# An antibody Fv against a NifB/NifX family protein

The target is a NifB/NifX family molybdenum-iron cluster-binding protein from Cerasicoccus.

Target sequence: MTITQNIHRLAVPVETNDGLDSKICPHFGKAPFFALVDTDGSNFECLTAESARLTGECAPIQGLTQRGCRILFGQNMGRGALLRAHEAGLLIFHAAGCRTVAEILKVHQDGLSIDLPDSALCDHHEHGHHHGHDHCECEH

Starting Fv: VH: EVQLLESGGGLVQPGGSLRLSCAASGLTSDSYLSTWVRQAPGKGLEWVSGITDRRGSIYYADSVKGRFTISRDNSKNTLYLQMNSLRAEDTAVYYCAKVKYGQNTFDYWGQGTLVTVSS VL: DIQMTQSPSSLSASVGDRVTITCRSSQGFNNLVAWYQQKPEKAPQSLIYANTNLQSGVPSRFSGSGSGTDFTLTISNLQPEDFATYYCQQFDGGLYTFGGGTKVEIK

The site spans the target's Glu103–Asp110 helix, the following loop, and residues 93–99. VH faces the helix's end, VL faces residues 93–99, and both meet the loop. Numbering runs sequentially along each chain. All structures and binding effects here come from a prediction model, not from experiments.

The starting Fv is the first lead, and each mutant is made from and compared with the current lead.

## CDR-H2 and the Asp110 helix

VH R55I is predicted to be strongly deleterious. Arg55 forms a salt bridge with target Asp110 and hydrogen-bonds to Gln109. Isoleucine can do neither, which probably explains why the model cannot place this mutant reliably.

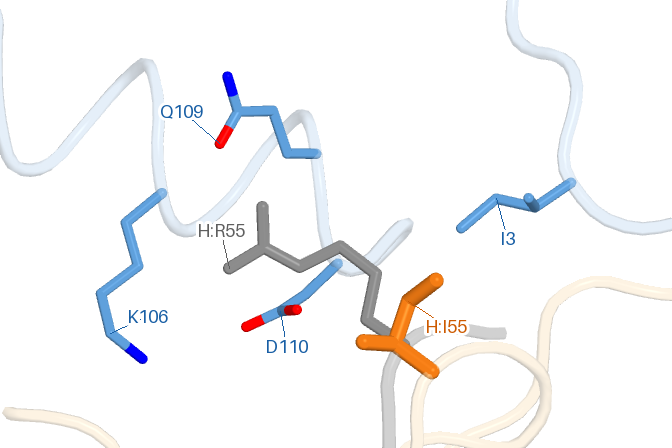
VH R55I overlaid on the lead's pose near Gln109 and Asp110, with old side chain gray, new orange and target residues blue. Only one of the repeated predictions is pictured each time, with dashes for its possible hydrogen bonds; a bond that most other predictions lack is treated as absent in the text.

VH R55S with VL Y96H also ranks far worse, with no dependable pose. VL Tyr96 only grazes target Leu112, so the lost arginine salt bridge is the likelier cause, though the pairing leaves this unproven.

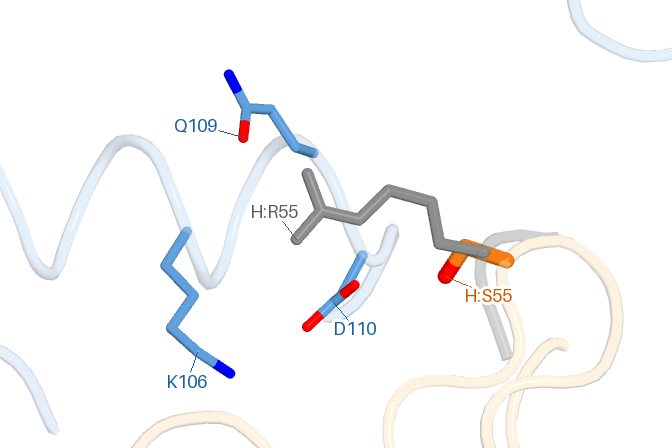
VH R55S overlaid on the lead's pose beside Lys106, Gln109 and Asp110.

VH S57L is expected to hurt badly. Ser57 hydrogen-bonds to target Asp110, whereas leucine would put nonpolar bulk beside that charge. The mutant's placement becomes uncertain.

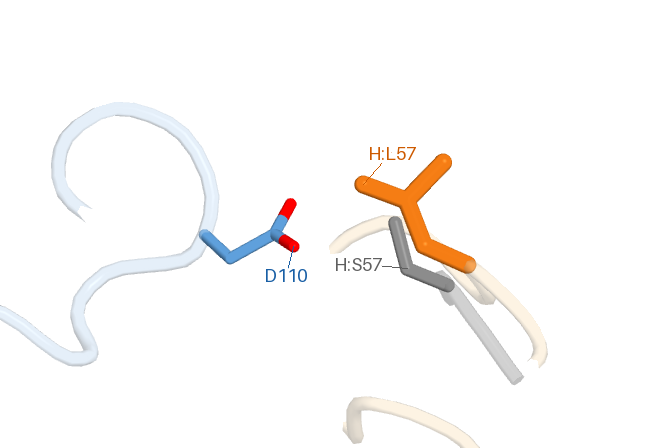
VH S57L beside target Asp110.

VH Y59K is a much poorer predicted binder, again without a convincing pose. Tyr59 hydrogen-bonds to target Lys106 and Asp110. Lysine might suit the aspartate, but could be repelled by Lys106.

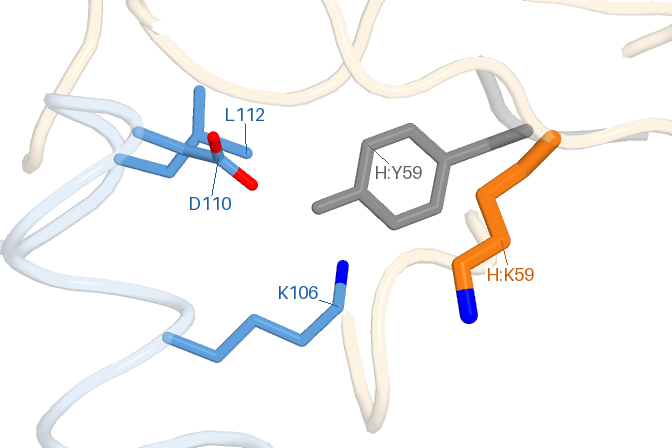
VH Y59K overlaid on the lead's pose near Lys106, Asp110 and Leu112.

VH S57H with VL N30T is far less likely to bind, by the model. VH Ser57 bonds to target Asp110, and VL Asn30 to Gln75 and the backbone of Gly97 and Cys98. Bulkier histidine or branched threonine could disturb these bonds, but no trustworthy pose shows which.

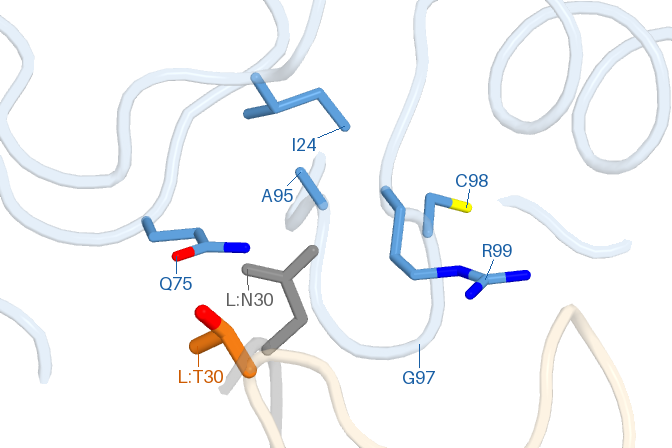
VL N30T near target Gln75, Gly97 and Cys98.

## CDR-H3 and the Gly111–Asp115 loop

VH Y101E is predicted to be beneficial and becomes the current lead. Tyrosine only brushes target Gly111, while glutamate packs against it. VH Arg54 gains contact with Asp110, but VH Tyr32 leaves Gly111 and VL Asn53 loses its hydrogen bond to Ser119. These trades do not clearly explain the gain.

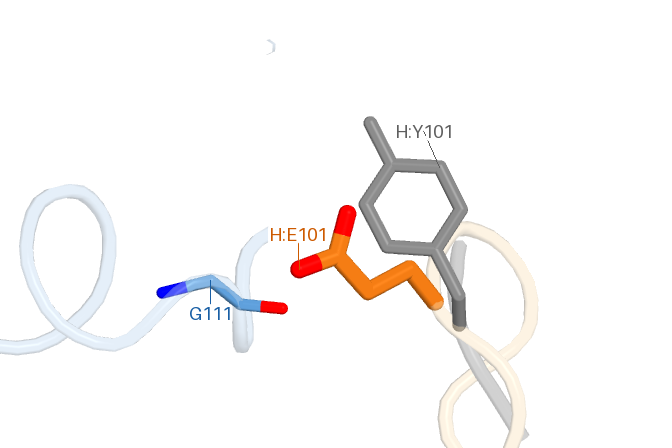
VH Y101E beside target Gly111.

VH G102S with VL L32R ranks far worse and yields no reliable complex. VH Gly102 pairs backbones with target Asp115, while VL Leu32 rests on His94, Ala96, Ile114 and Pro117. Pushing a charge into that largely nonpolar patch is plausibly costly, although serine may contribute.

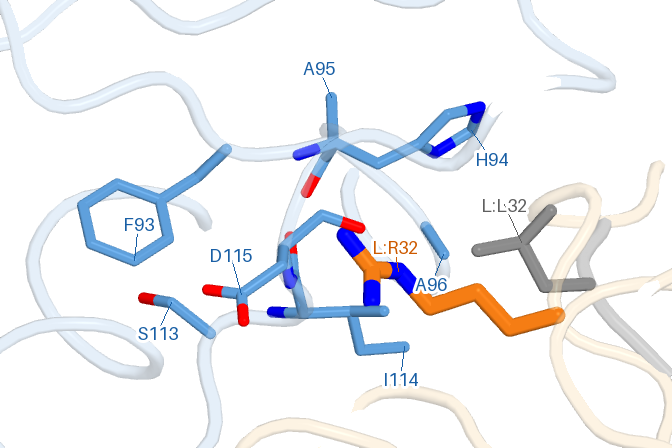
VL L32R overlaid on the lead's pose near His94, Ala96 and Ile114.

VH R55T with VH N104Q is a poorer predicted binder. Thr55 hydrogen-bonds to target Asp110 but gives up the salt bridge and Gln109. Gln104 keeps asparagine's contacts with Leu112 and Ile114 and adds a bond to the Ser113 backbone. However, VL loosens at Gly97 and Val107, and the additions apparently fail to compensate.

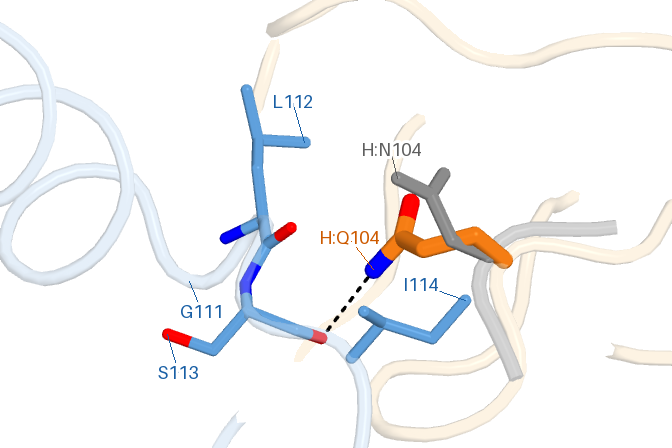
VH N104Q along target Gly111, Leu112, Ser113 and Ile114.

VH G102R with VL G93V is expected to help, and both are carried forward. VH Arg102 keeps the backbone bond to target Asp115, adds one to Ser113, forms a salt bridge with Asp115 and packs against Phe93. VL Val93 trades glycine's backbone bond to Gly97 for packing against Glu103, Lys106 and Val107. Either new side chain could supply the gain.

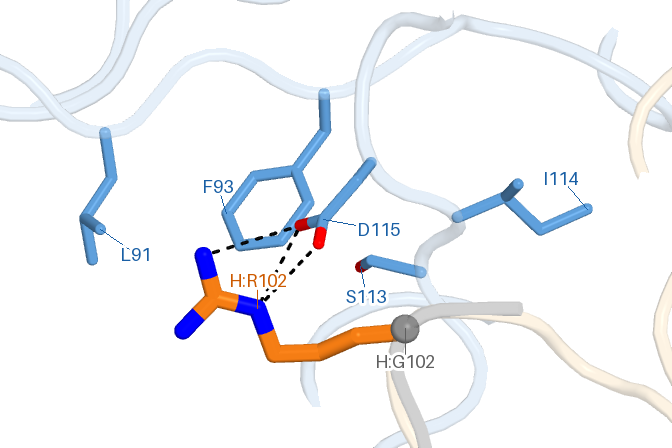
VH G102R near target Phe93, Ser113 and Asp115.

VH N104D with VL L32N is predicted to be severely deleterious, leaving the pose unresolved. VH Asn104 hydrogen-bonds to the target Leu112 backbone, and aspartate lacks its side-chain donor. Asparagine at VL 32 also makes a nonpolar contact polar. Either loss could be responsible.

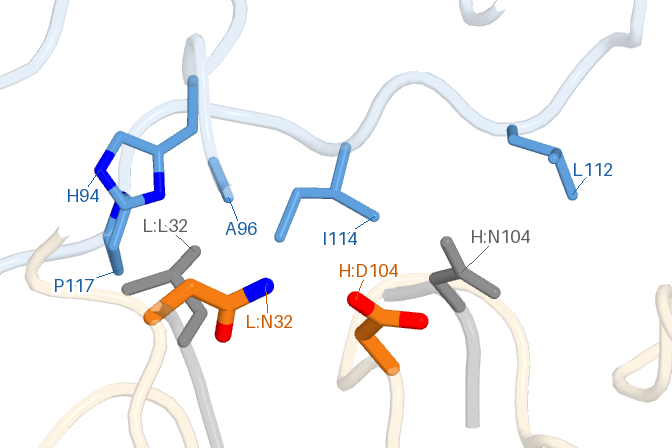
VH N104D and VL L32N near target Ala96, Leu112 and Ile114.

## VL and the Val107–Leu112 patch

VL F29L with VL F91L ranks much worse. Neither residue at position 29 holds a steady contact here. Phe91, however, covers target Val107 and Leu112, while leucine merely skims Ile114. Losing that coverage seems the likelier cause, and new VH contacts at the target's N-terminus do not offset it.

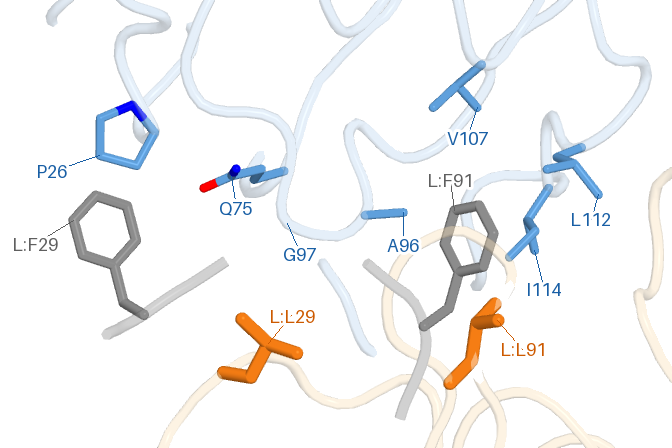
VL F29L and F91L with target residues including Val107, Leu112 and Ile114.

VH E101G with VL F91I is much less likely to bind, by the model. VH Gly101 loses target Gly111, and VH Arg102 its bond to Ser113. VL Ile91 packs against Ile114 instead of Val107 and Leu112. As with leucine, insufficient reach is a plausible but unisolated cause.

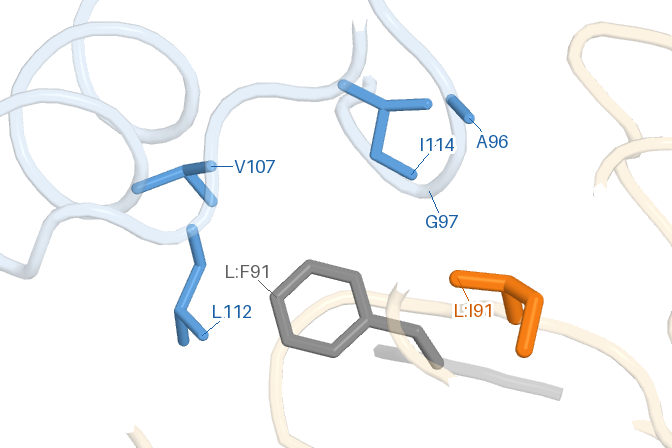
VL F91I near target Val107, Leu112 and Ile114.

## Around Gly111, Leu112 and Pro117

VH Y32R with VH T52A is a better predicted binder and becomes the current lead. Arg32 reaches target Gly111, which tyrosine no longer touched, while VH Arg54 and Glu101 withdraw from it. Ala52 packs against Asp110 as threonine did, and Arg54 loses that contact. The rearrangement offers no obvious reason for the gain.

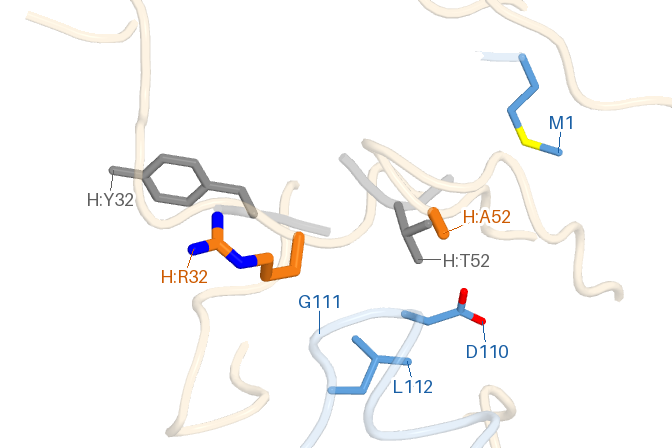
VH Y32R and T52A near target Asp110, Gly111 and Leu112.

VL A50V with VL N53R is predicted to be neutral and is not kept. Valine rests on target Pro117 as alanine did. Arg53 replaces a glancing Pro117 contact with a salt bridge to Asp118, perhaps too exposed to water to add much.

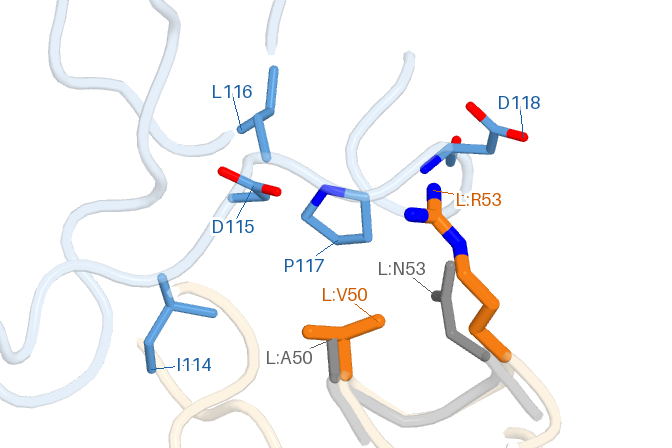
VL A50V and N53R beside target Pro117 and Asp118.

VH R54Q with VL F91R ranks about the same, so the current lead stays. Both residues at VH 54 only graze the target's N-terminus. VL Arg91 preserves packing on Val107 and Leu112, adds Ile114 and hydrogen-bonds to the Ala96 and Leu112 backbones, though VH Leu33 loses Leu112. This suggests reach matters more than aromaticity at VL 91.

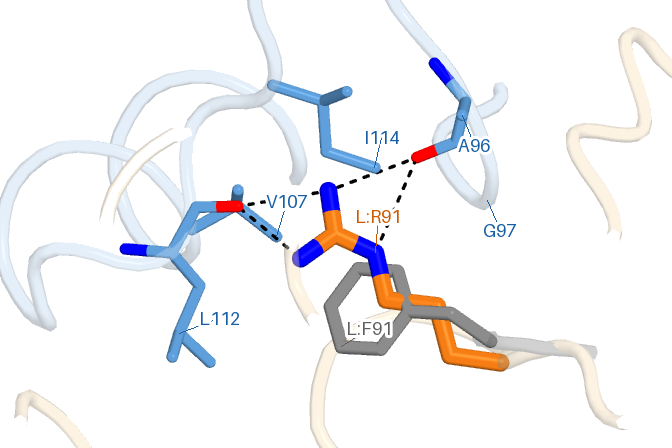
VL F91R among target Ala96, Val107, Leu112 and Ile114.

## The whole interface

The best design carries VH Y32R, T52A, Y101E and G102R, plus VL G93V. It ranks far better than the start, with a confidently predicted interface.

Final Fv: VH: EVQLLESGGGLVQPGGSLRLSCAASGLTSDSRLSTWVRQAPGKGLEWVSGIADRRGSIYYADSVKGRFTISRDNSKNTLYLQMNSLRAEDTAVYYCAKVKERQNTFDYWGQGTLVTVSS VL: DIQMTQSPSSLSASVGDRVTITCRSSQGFNNLVAWYQQKPEKAPQSLIYANTNLQSGVPSRFSGSGSGTDFTLTISNLQPEDFATYYCQQFDVGLYTFGGGTKVEIK

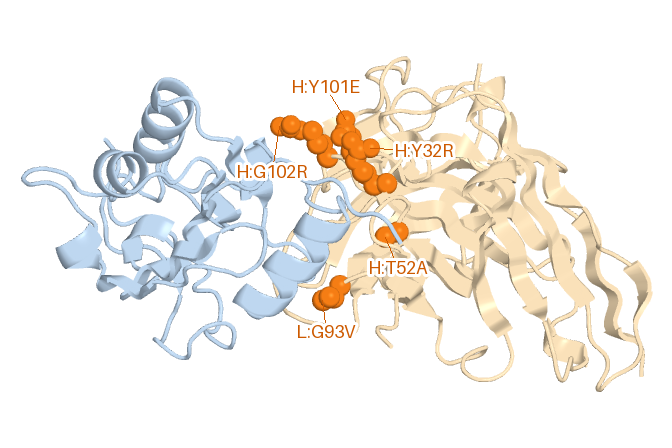
The final complex, with target pale blue, binder pale orange and mutated side chains as orange spheres.

The predictions favor surrounding target Asp110 with arginine at VH 55, serine at VH 57 and tyrosine at VH 59. Along the next loop, they favor an asparagine donor at VH 104 and, as parts of improved pairs, arginines at VH 102 and VH 32, facing Asp115 and Gly111. Glutamate is preferred to tyrosine at VH 101.

In VL, they favor polar Asn30 against the target backbone, nonpolar Leu32 over Ala96 and Ile114, valine at 93 against the helix, and phenylalanine or arginine at 91 spanning Val107 and Leu112.

The models argue against removing Asp110's polar partners. Less directly, since the evidence comes from paired mutations, they discourage polar residues at VL 32 and leucine or isoleucine at VL 91.